The target was an acyl carrier protein from Flavobacteriaceae: MKEQLIAIVKEALELENENVSLTDHLSSYESWDSLGRLSLMALIDESFDIQLSDEEFNSFETIEDLHKALVAKKQ

The starting antibody Fv, with its heavy chain (HC) and light chain (LC) each numbered sequentially, was: VH: QVQLQQSGTELVMPGASVKMSCKASGYLISLTPMHWVKQRPGQGLEWIGSIKPKNGKTSHNEKFKGKATLTVDESSSTAYMQLSSLTSEDSAVYFCSRMTFRYKTLAYWGQGTSVTVSS VL: DIVLTQSPAILSVSPGERVSFSCRASQNIGNALHWYQQRTNESPRLIIKYASQLQSGIPSRFSGSGSGTDFTLSINSVESEDIADYYCQQSFNSLLTFGGGTKLELK

Computed backbone of the complex, before any changes:
């Protein structure tokens, strides 16, 4: 799940040529805008069949926060 | 790094078929559509079609319906294009290109596969 | 299909000159127009997206402008590495089309 999530984040935020870590803050990326958030939500739904609420999604500060939420939803 | 590695040069006879490959690395091939583009010697770029990763659905330039068949093998991270009923008009370089999800632009290109249909 | 007409077919310039490439669409496509550079024996490279946005890693001497039907790619000071063919491409609908291309060459 971690590797797939990092790939999805890189695709949604156009970070394919960058070093991306689970501890990175989402707000540190210029591409973390309304389009980037919608793209990430869509790719998570398509890849994991998990639909996060707007409130849940807005609460995440790091990629690790997102990963923990996805793991919890799969259990 | 995102890379698209295409199969090598093809020399084929008229009326035959050829199947070329485009192997993706540095991303999940299923995340974005793969596009195919034709370029005849000394001529411009011509869009052939695309294949969507989620459902395998294809779209084609009308000119290439029945000519080009597009497939993807997710387990090998490889997209394929098969050209049928080859004529001299099919002699060209064929590119694969990955469309990005965010901007939906053709930002990543393979090196091209040259096809020569012998007389 | 949306037809993209590029003009002229060939641009001949000296190093350091400003050059402009024209692309005209057969219908209004908003800003859904992208520019590609292709050097001899190379694959195309995206340089401008959505009429005016510079692609990451592309030199700032490249710029794009226009909307609707008339679009322009500009190089404000041509360098020898800019010798290439240039193509416009529209993504207004799912049936992508390319312009016929403009060849940039040195005098």
């Amino acid at each position: 799940m971690k590797e797939q999530l990092i790939a999805i984040v890189k695709e949604a935020l156009e970070l394919e040529n960058e070093n991306v870590s689970l501890t990175d803050h989402l707000s540190s990326y210029e591409s973390w805008d309304s389009l980037g958030r919608l793209s990430l939500m869509a790719l998570i739904d398509e890849s994991f069949d998990i639909q996060l609420s707007d409130e849940e999604f807005n609460s995440f500060e790091t990629i690790e926060d997102l990963h923990k939420a996805l793991v919890a939803k799969k259990q | 790094q995102v890379q698209l590695q295409q199969s090598g040069t093809e020399l084929v006879m008229p009326g035959a078929s050829v199947k070329m490959s485009c192997k993706a690395s540095g991303y999940l091939i299923s995340l974005t559509p793969m596009h195919w583009v034709k370029q005849r010697p000394g001529q411009g770029l011509e869009w052939i079609g695309s294949i969507k990763p989620k459902n395998g659905k294809t779209s084609h330039n009308e000119k290439f319906k029945g000519k080009a068949t597009l497939t993807v093998d997710e387990s090998s991270s490889t997209a394929y294009m098969q050209l049928s009923s080859l004529t001299s008009e099919d002699s060209a370089v064929y590119f694969c290109s990955r469309m990005t999800f965010r901007y939906k632009t053709l930002a990543y290109w393979g090196q091209g596969t040259s096809v020569t249909v012998s007389s | 299909d949306i037809v993209l007409t590029q003009s002229p077919a060939i641009l001949s310039v000296s190093p350091g000159e400003r050059v402009s490439f024209s692309c005209r669409a057969s219908q209004n496509i908003g800003n859904a127009l992208h520019w590609y550079q292709q050097r001899t024996n190379e694959s195309p490279r995206l340089i401008i997206k959505y009429a005016s946005q510079l692609q990451s890693g592309i030199p700032s001497r490249f710029s794009g402008s226009g909307s609707g039907t008339d679009f322009t790619l500009s190089i404000n000071s041509v360098e020898s590495e800019d010798i290439a063919d240039y193509y416009c491409q529209q993504s207004f609908n799912s049936l992508l089309t390319f312009g016929g291309g403009t060849k940039l060459e040195l005098k």

Every structure and binding outcome here was a prediction, with no experimental measurement behind it.

## Variant 1

The swaps were K to R at HC position 54, R to K at HC 102 and N to T at LC 93. HC K54 grazed target E46, and LC N93 had no lasting contact. HC R102, in CDR-H3, lay against target E14, S31 and L35, hydrogen-bonded to the S31 backbone and formed a salt bridge with D33.

On this prediction, the set would make binding weaker. The complex could not be modelled reliably, so no single swap could be blamed. The starting design remained the parent.

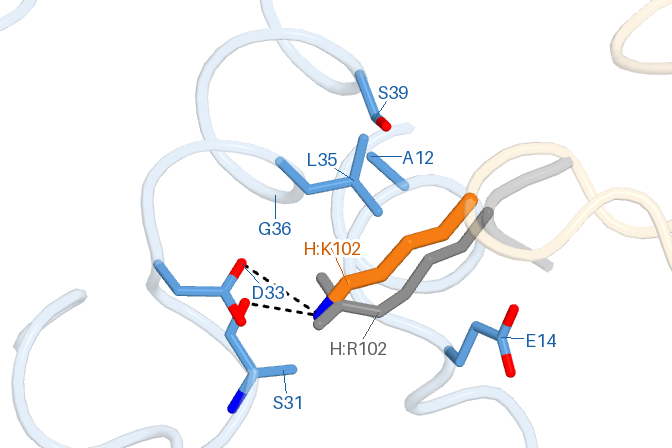
R to K at HC 102 near target E14, S31, D33 and L35, with the old side chain gray, the new one orange and target residues blue. Each close-up shows one of several predicted models, with close polar atoms joined by dashes; the description keeps to bonds found in a majority of the models.

## Variant 2

T went to I at HC position 100, a CDR-H3 residue that brushed target E11 and E14.

Applied to the parent, this disfavored predicted binding and was dropped. No dependable binding arrangement emerged, but losing a hydroxyl beside acidic side chains was a plausible cost.

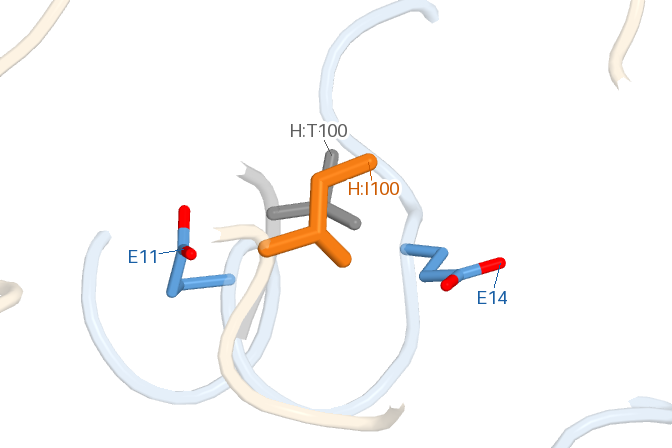
T to I at HC 100 beside target E11 and E14.

## Variant 3

This combined K to R at HC 54, R to K at HC 102 and A to K at HC 107. The first two had the contacts described in variant 1, while HC A107 did not engage the target.

As for this trio, computed binding was essentially unaffected, and the parent stayed. HC R54 hydrogen-bonded to the target E46 backbone, HC K107 paired with target E16, and HC K102 preserved the bonds to target S31 and D33. The extra polar contacts brought no net gain.

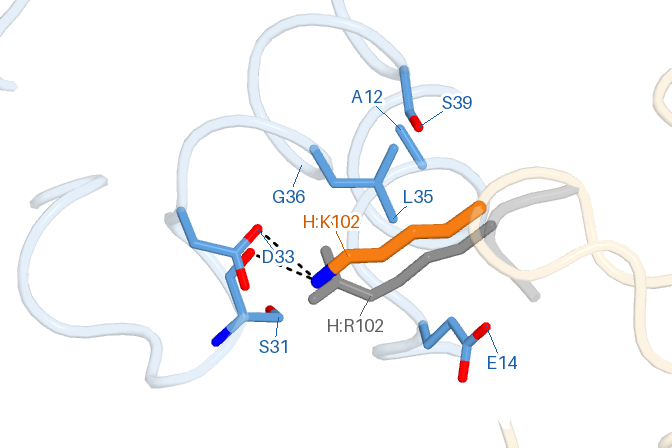
R to K at HC 102 among target S31, D33, L35 and G36.

## Variant 4

The swaps were K to R at HC 54, F to H at HC 101 and K to R at LC 49. HC K54 skimmed target E46, and framework LC K49 skimmed target E14. HC F101 hydrogen-bonded through its backbone to target E11 and rested against E11, S39, A42 and L43.

At a quick pass, these seemed to help predicted binding, and all three were carried forward. HC H101 gave up target A42 but added a hydrogen bond to S39. HC R54 bonded to target S47, HC L31 reached target L43, and LC R49 made no stable contact. A ring that can hydrogen-bond may have suited this partly polar patch, though histidine was not tested alone.

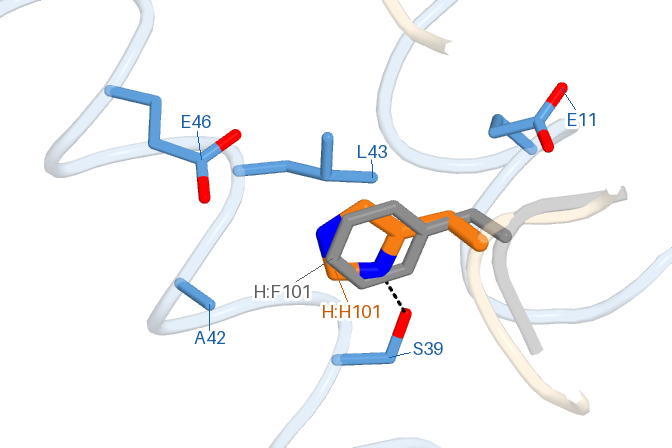
F to H at HC 101 near target E11, S39, A42 and L43.

## Variant 5

P went to T at HC 33, in CDR-H1, and A to K at HC 107, in CDR-H3. Neither old residue held a contact with the target.

Once these were introduced, the modelled interaction strengthened, making this the parent. HC T33 stayed clear, and HC K107 only grazed target E14 and E16. Such faint contacts explained little, although added positive charge near an acidic loop could have helped.

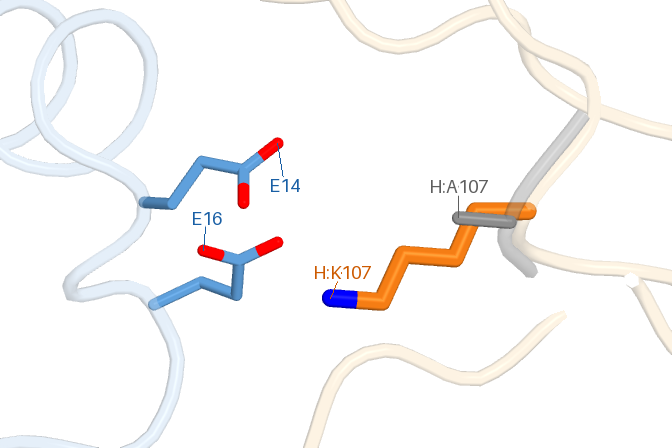
A to K at HC 107 near target E14 and E16.

## Variant 6

R went to K at HC 102 by itself. The arginine still touched target E14 and L35 and bonded to S31 and D33.

By this prediction, lysine would make binding stronger, and it was kept. It retained both bonds and now fitted against target E14, L35 and G36. Its smaller charged tip perhaps sat better here, a benefit that companion swaps or a different parent could have hidden in variants 1 and 3.

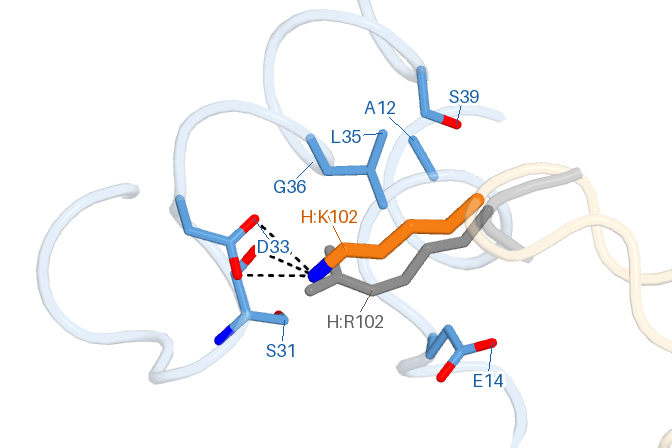
R to K at HC 102 alongside target E14, S31, D33 and G36.

## Variant 7

Q went to I at LC 53, a CDR-L2 position with no regular target contact.

On the parent, this was computed to be about binding-neutral and was not adopted. Isoleucine also stayed off the target, which probably explained the indifference.

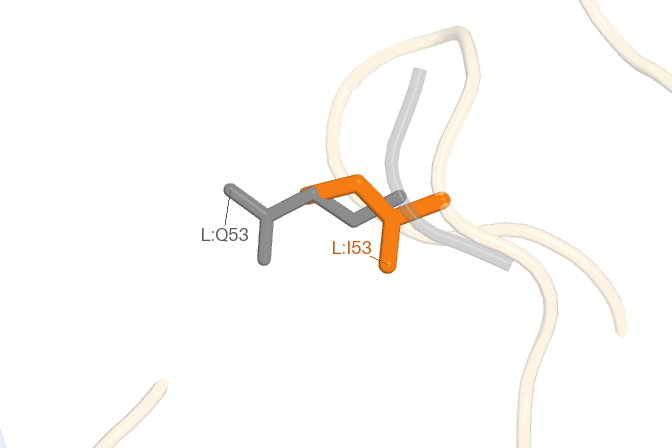
Q to I at LC 53, with no target residue close enough to draw.

## Variant 8

The HC swaps were R to G at position 54, R to K at 98 and Y to T at 108. HC R54 hydrogen-bonded to target E46 and S47, HC R98 formed salt bridges with target E11 and E16, and HC Y108 leaned on and hydrogen-bonded to that same E16.

With this combination, predicted binding improved, and all three entered the parent. HC G54 and T108 lost touch with the target, HC K98 kept only target E11, and HC T32 eased away from E11. The contacts did not explain the gain, though exposed polar bonds often barely repay the cost of displacing water.

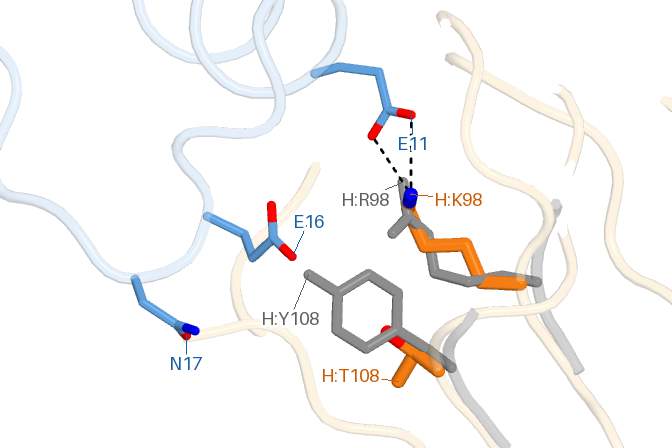
R to K at HC 98 and Y to T at HC 108 near target E11 and E16.

## Variant 9

In CDR-H1, L went to F at HC 31 and T to I at HC 32. HC L31 nestled among target A7, I8, E11 and L43, while HC T32 just reached target E11.

At first look, the pair seemed to hurt modelled binding badly, so the parent stood. HC F31 retained only target I8, and HC I32 touched nothing consistently. HC V2 also lost target E16, and HC L28 lost target A7. The bulkier side chains may have pushed this edge away.

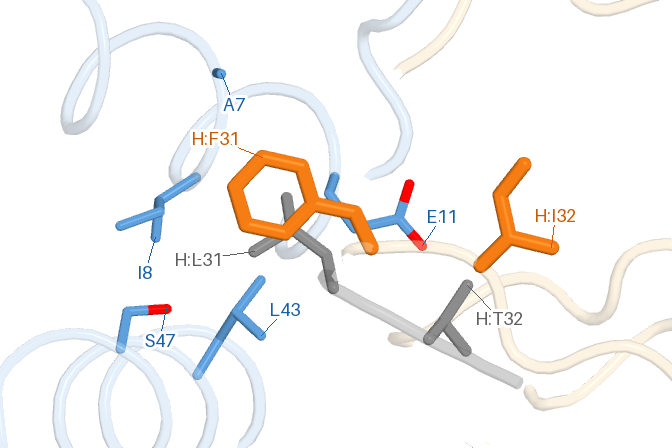
L to F at HC 31 and T to I at HC 32 near target A7, I8, E11 and L43.

## Variant 10

K went back to R at HC 98, and T back to Y at HC 108. HC K98 was paired with target E11, and HC T108 was out of contact.

With both restored, the predicted interaction weakened, and they were discarded. Both regained their bonds to target E16, suggesting that engaging it from these positions was not worthwhile.

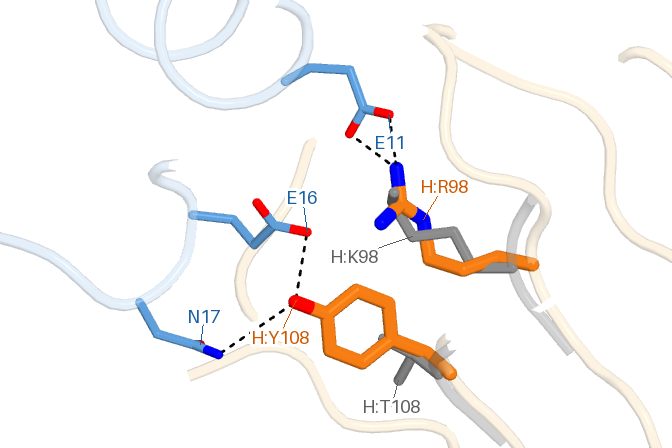
K to R at HC 98 and T to Y at HC 108 near target E11 and E16.

## Variant 11

The HC swaps were L to E at 28, T to G at 100 and Y to F at 103. HC L28 rested on target A7, HC T100 by now hydrogen-bonded to target E14, and HC Y103 lay against target E14 and L35.

On this prediction, the changes would weaken binding, and none was kept. HC E28 lost its contact and HC G100 its hydrogen bond. HC F103 held its packing, and the backbone of HC 101 to 103 gained bonds to target E14. Those apparently could not offset the losses, or the added negative charge facing an acidic target.

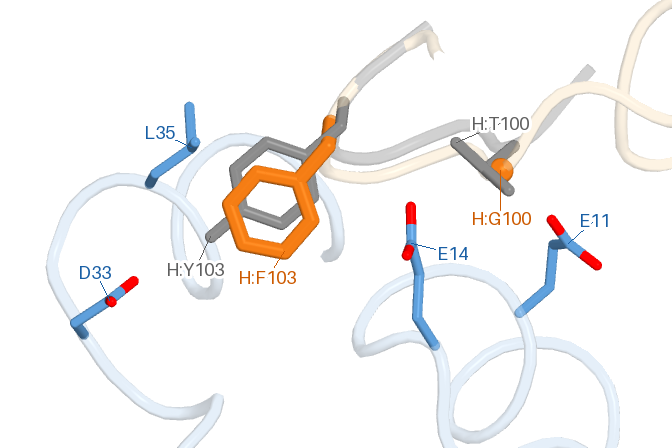
Y to F at HC 103 and T to G at HC 100 near target E11, E14 and L35.

## Variant 12

K went to R at HC 98 alone, replacing the lysine paired with target E11.

Applied to the parent, arginine disfavored computed binding and was left out. It bridged target E11 and E16, and HC T32, Y103 and K107 also gained contacts. This isolated a preference for lysine that the contacts did not account for.

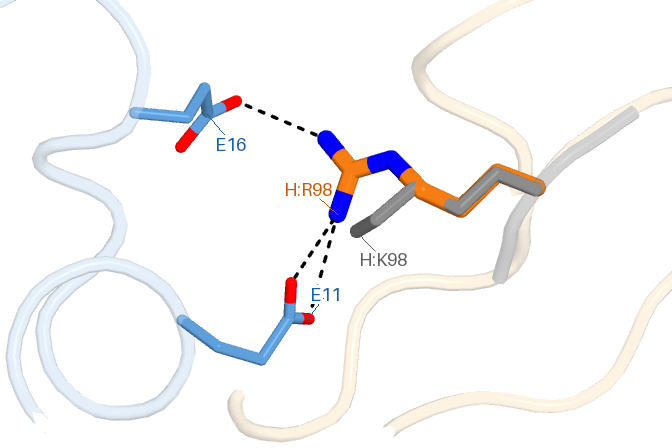
K to R at HC 98 beside target E11 and E16.

## Variant 13

The HC swaps were L to G at 28, T to L at 32 and H to L at 101. HC L28 touched target A7, and HC T32 brushed target E11. HC H101 bonded to target E11 and S39 and lay against L43.

Here, predicted binding suffered severely, and the parent was retained. No trustworthy complex was obtained. Removing both a hydrophobic contact and the histidine's side-chain hydrogen bond may have been too much.

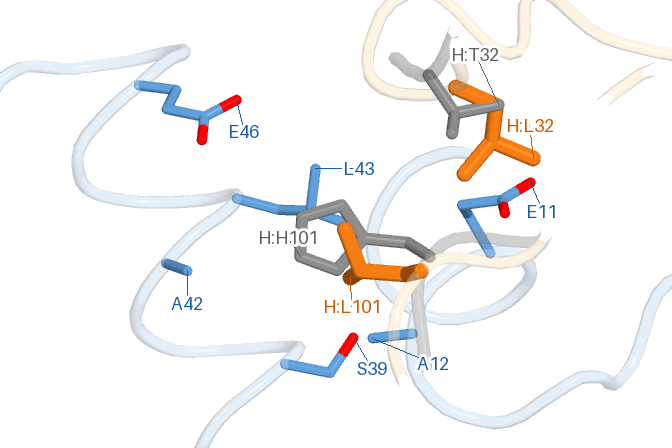
H to L at HC 101 and T to L at HC 32, overlaid on the parent's pose near target E11, S39 and L43.

## Variant 14

The HC swaps were L to F at 28, L to V at 31 and H to R at 101. The leucines together covered target A7, I8, E11 and L43, and the histidine bonded to target E11 and S39.

On a quick pass, these seemed to hurt predicted binding greatly, and they were set aside. HC F28 added target Q4, but the shorter HC V31 lost target A7 and I8. HC R101 traded target S39 for a salt bridge with E46, and HC K102 lost target S39 too. The new contacts probably could not replace a close fit against the helices.

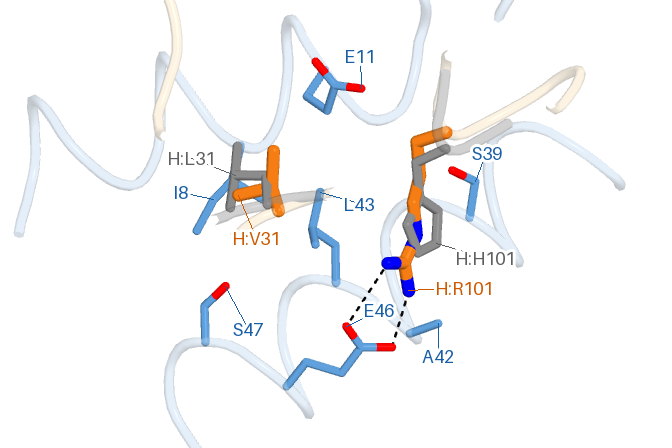
H to R at HC 101 and L to V at HC 31 near target I8, S39, L43 and E46.

## Variant 15

The swaps were Y to F at HC 103, K to A at HC 107 and R to K at LC 49. HC Y103 lay against target E14 and L35, HC K107 by now formed a salt bridge with target E16, and LC R49 grazed target E14.

Once these were in, the modelled interaction weakened sharply, leaving the parent in place. HC F103 packed as before and LC K49 paired with target E14, but HC A107 lost target E16. That lost charge was a reasonable suspect, consistent with variant 5, though the other swaps could have contributed.

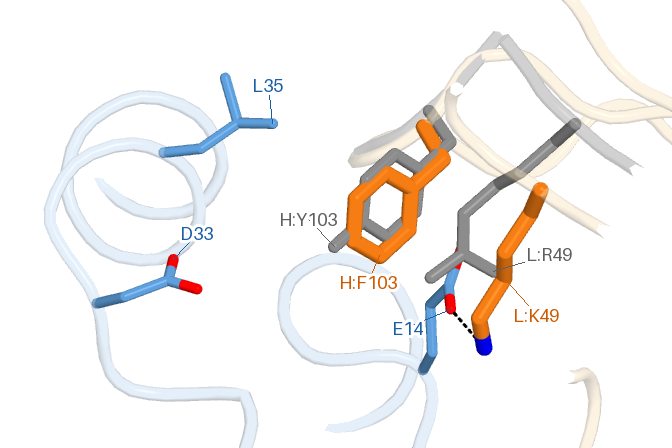
Y to F at HC 103 and R to K at LC 49 near target E14, D33 and L35.

## Variant 16

K went to H at HC 52, which skimmed target E46 from CDR-H2, and S to T at LC 94, which sat off the target.

By this prediction, the pair would leave binding about the same, and neither was adopted. Their contacts were unchanged, so both positions were probably peripheral.

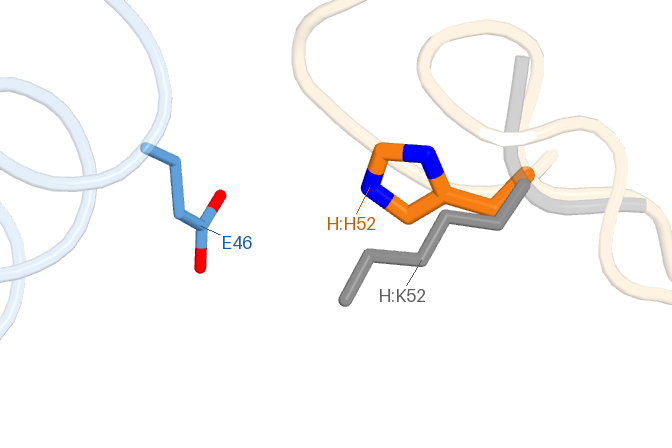
K to H at HC 52 near target E46.

## Variant 17

T went to L at HC 100, where the threonine hydrogen-bonded to target E14.

In the parent, leucine disfavored predicted binding and was not kept. It touched target E14 without bonding to it. HC K102 lost its contact with that glutamate, though HC K107 gained a salt bridge to it. Together with isoleucine and glycine earlier, this suggested that the small hydroxyl side chain mattered.

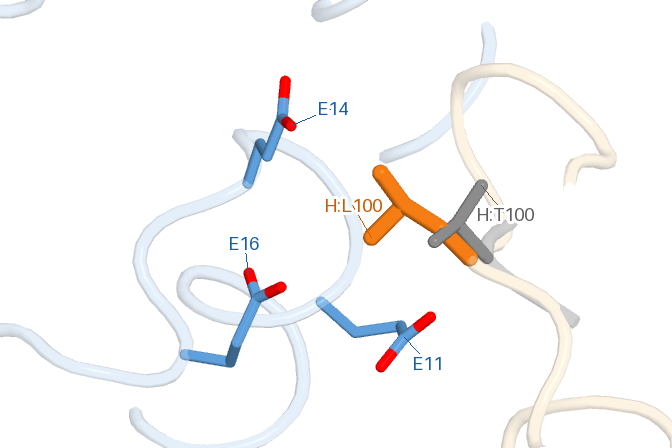
T to L at HC 100 near target E11, E14 and E16.

## What the predictions favored

The best design was variant 8, which also carried swaps from variants 4, 5 and 6: VH: QVQLQQSGTELVMPGASVKMSCKASGYLISLTTMHWVKQRPGQGLEWIGSIKPGNGKTSHNEKFKGKATLTVDESSSTAYMQLSSLTSEDSAVYFCSKMTHKYKTLKTWGQGTSVTVSS VL: DIVLTQSPAILSVSPGERVSFSCRASQNIGNALHWYQQRTNESPRLIIRYASQLQSGIPSRFSGSGSGTDFTLSINSVESEDIADYYCQQSFNSLLTFGGGTKLELK

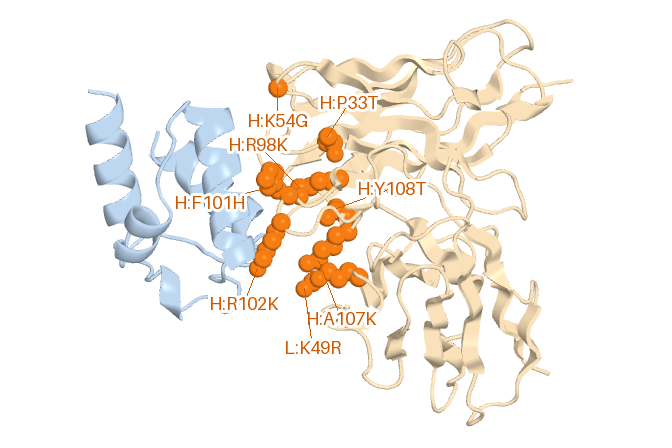
The final complex, with the target pale blue, the binder pale orange and side chains that differ from the start as orange spheres.

This design was predicted to bind far better than the start, with a confidently modelled interface carried mainly by CDR-H3. The predictions favored lysines facing the target's acidic residues: HC K98 at E11, HC K102 at D33 and HC K107 at E16. Lysine beat arginine in single swaps at HC 98 and 102, and threonine beat larger hydrophobic residues at HC 100, beside target E14.

Evidence from combined swaps pointed to a polar ring at HC 101 for target S39 and L43, and to leucines at HC 28 and 31 for the helical patch around target A7, I8 and L43. HC Y103 supplied an aromatic contact with target E14 and L35, and framework HC V2 rested against target E16.

The predictions argued against bulking up HC 31 and 32 together, putting large hydrophobic side chains at HC 100, or adding salt bridges for their own sake. This target appeared to want well-placed positive charges and a snug fit along its helices.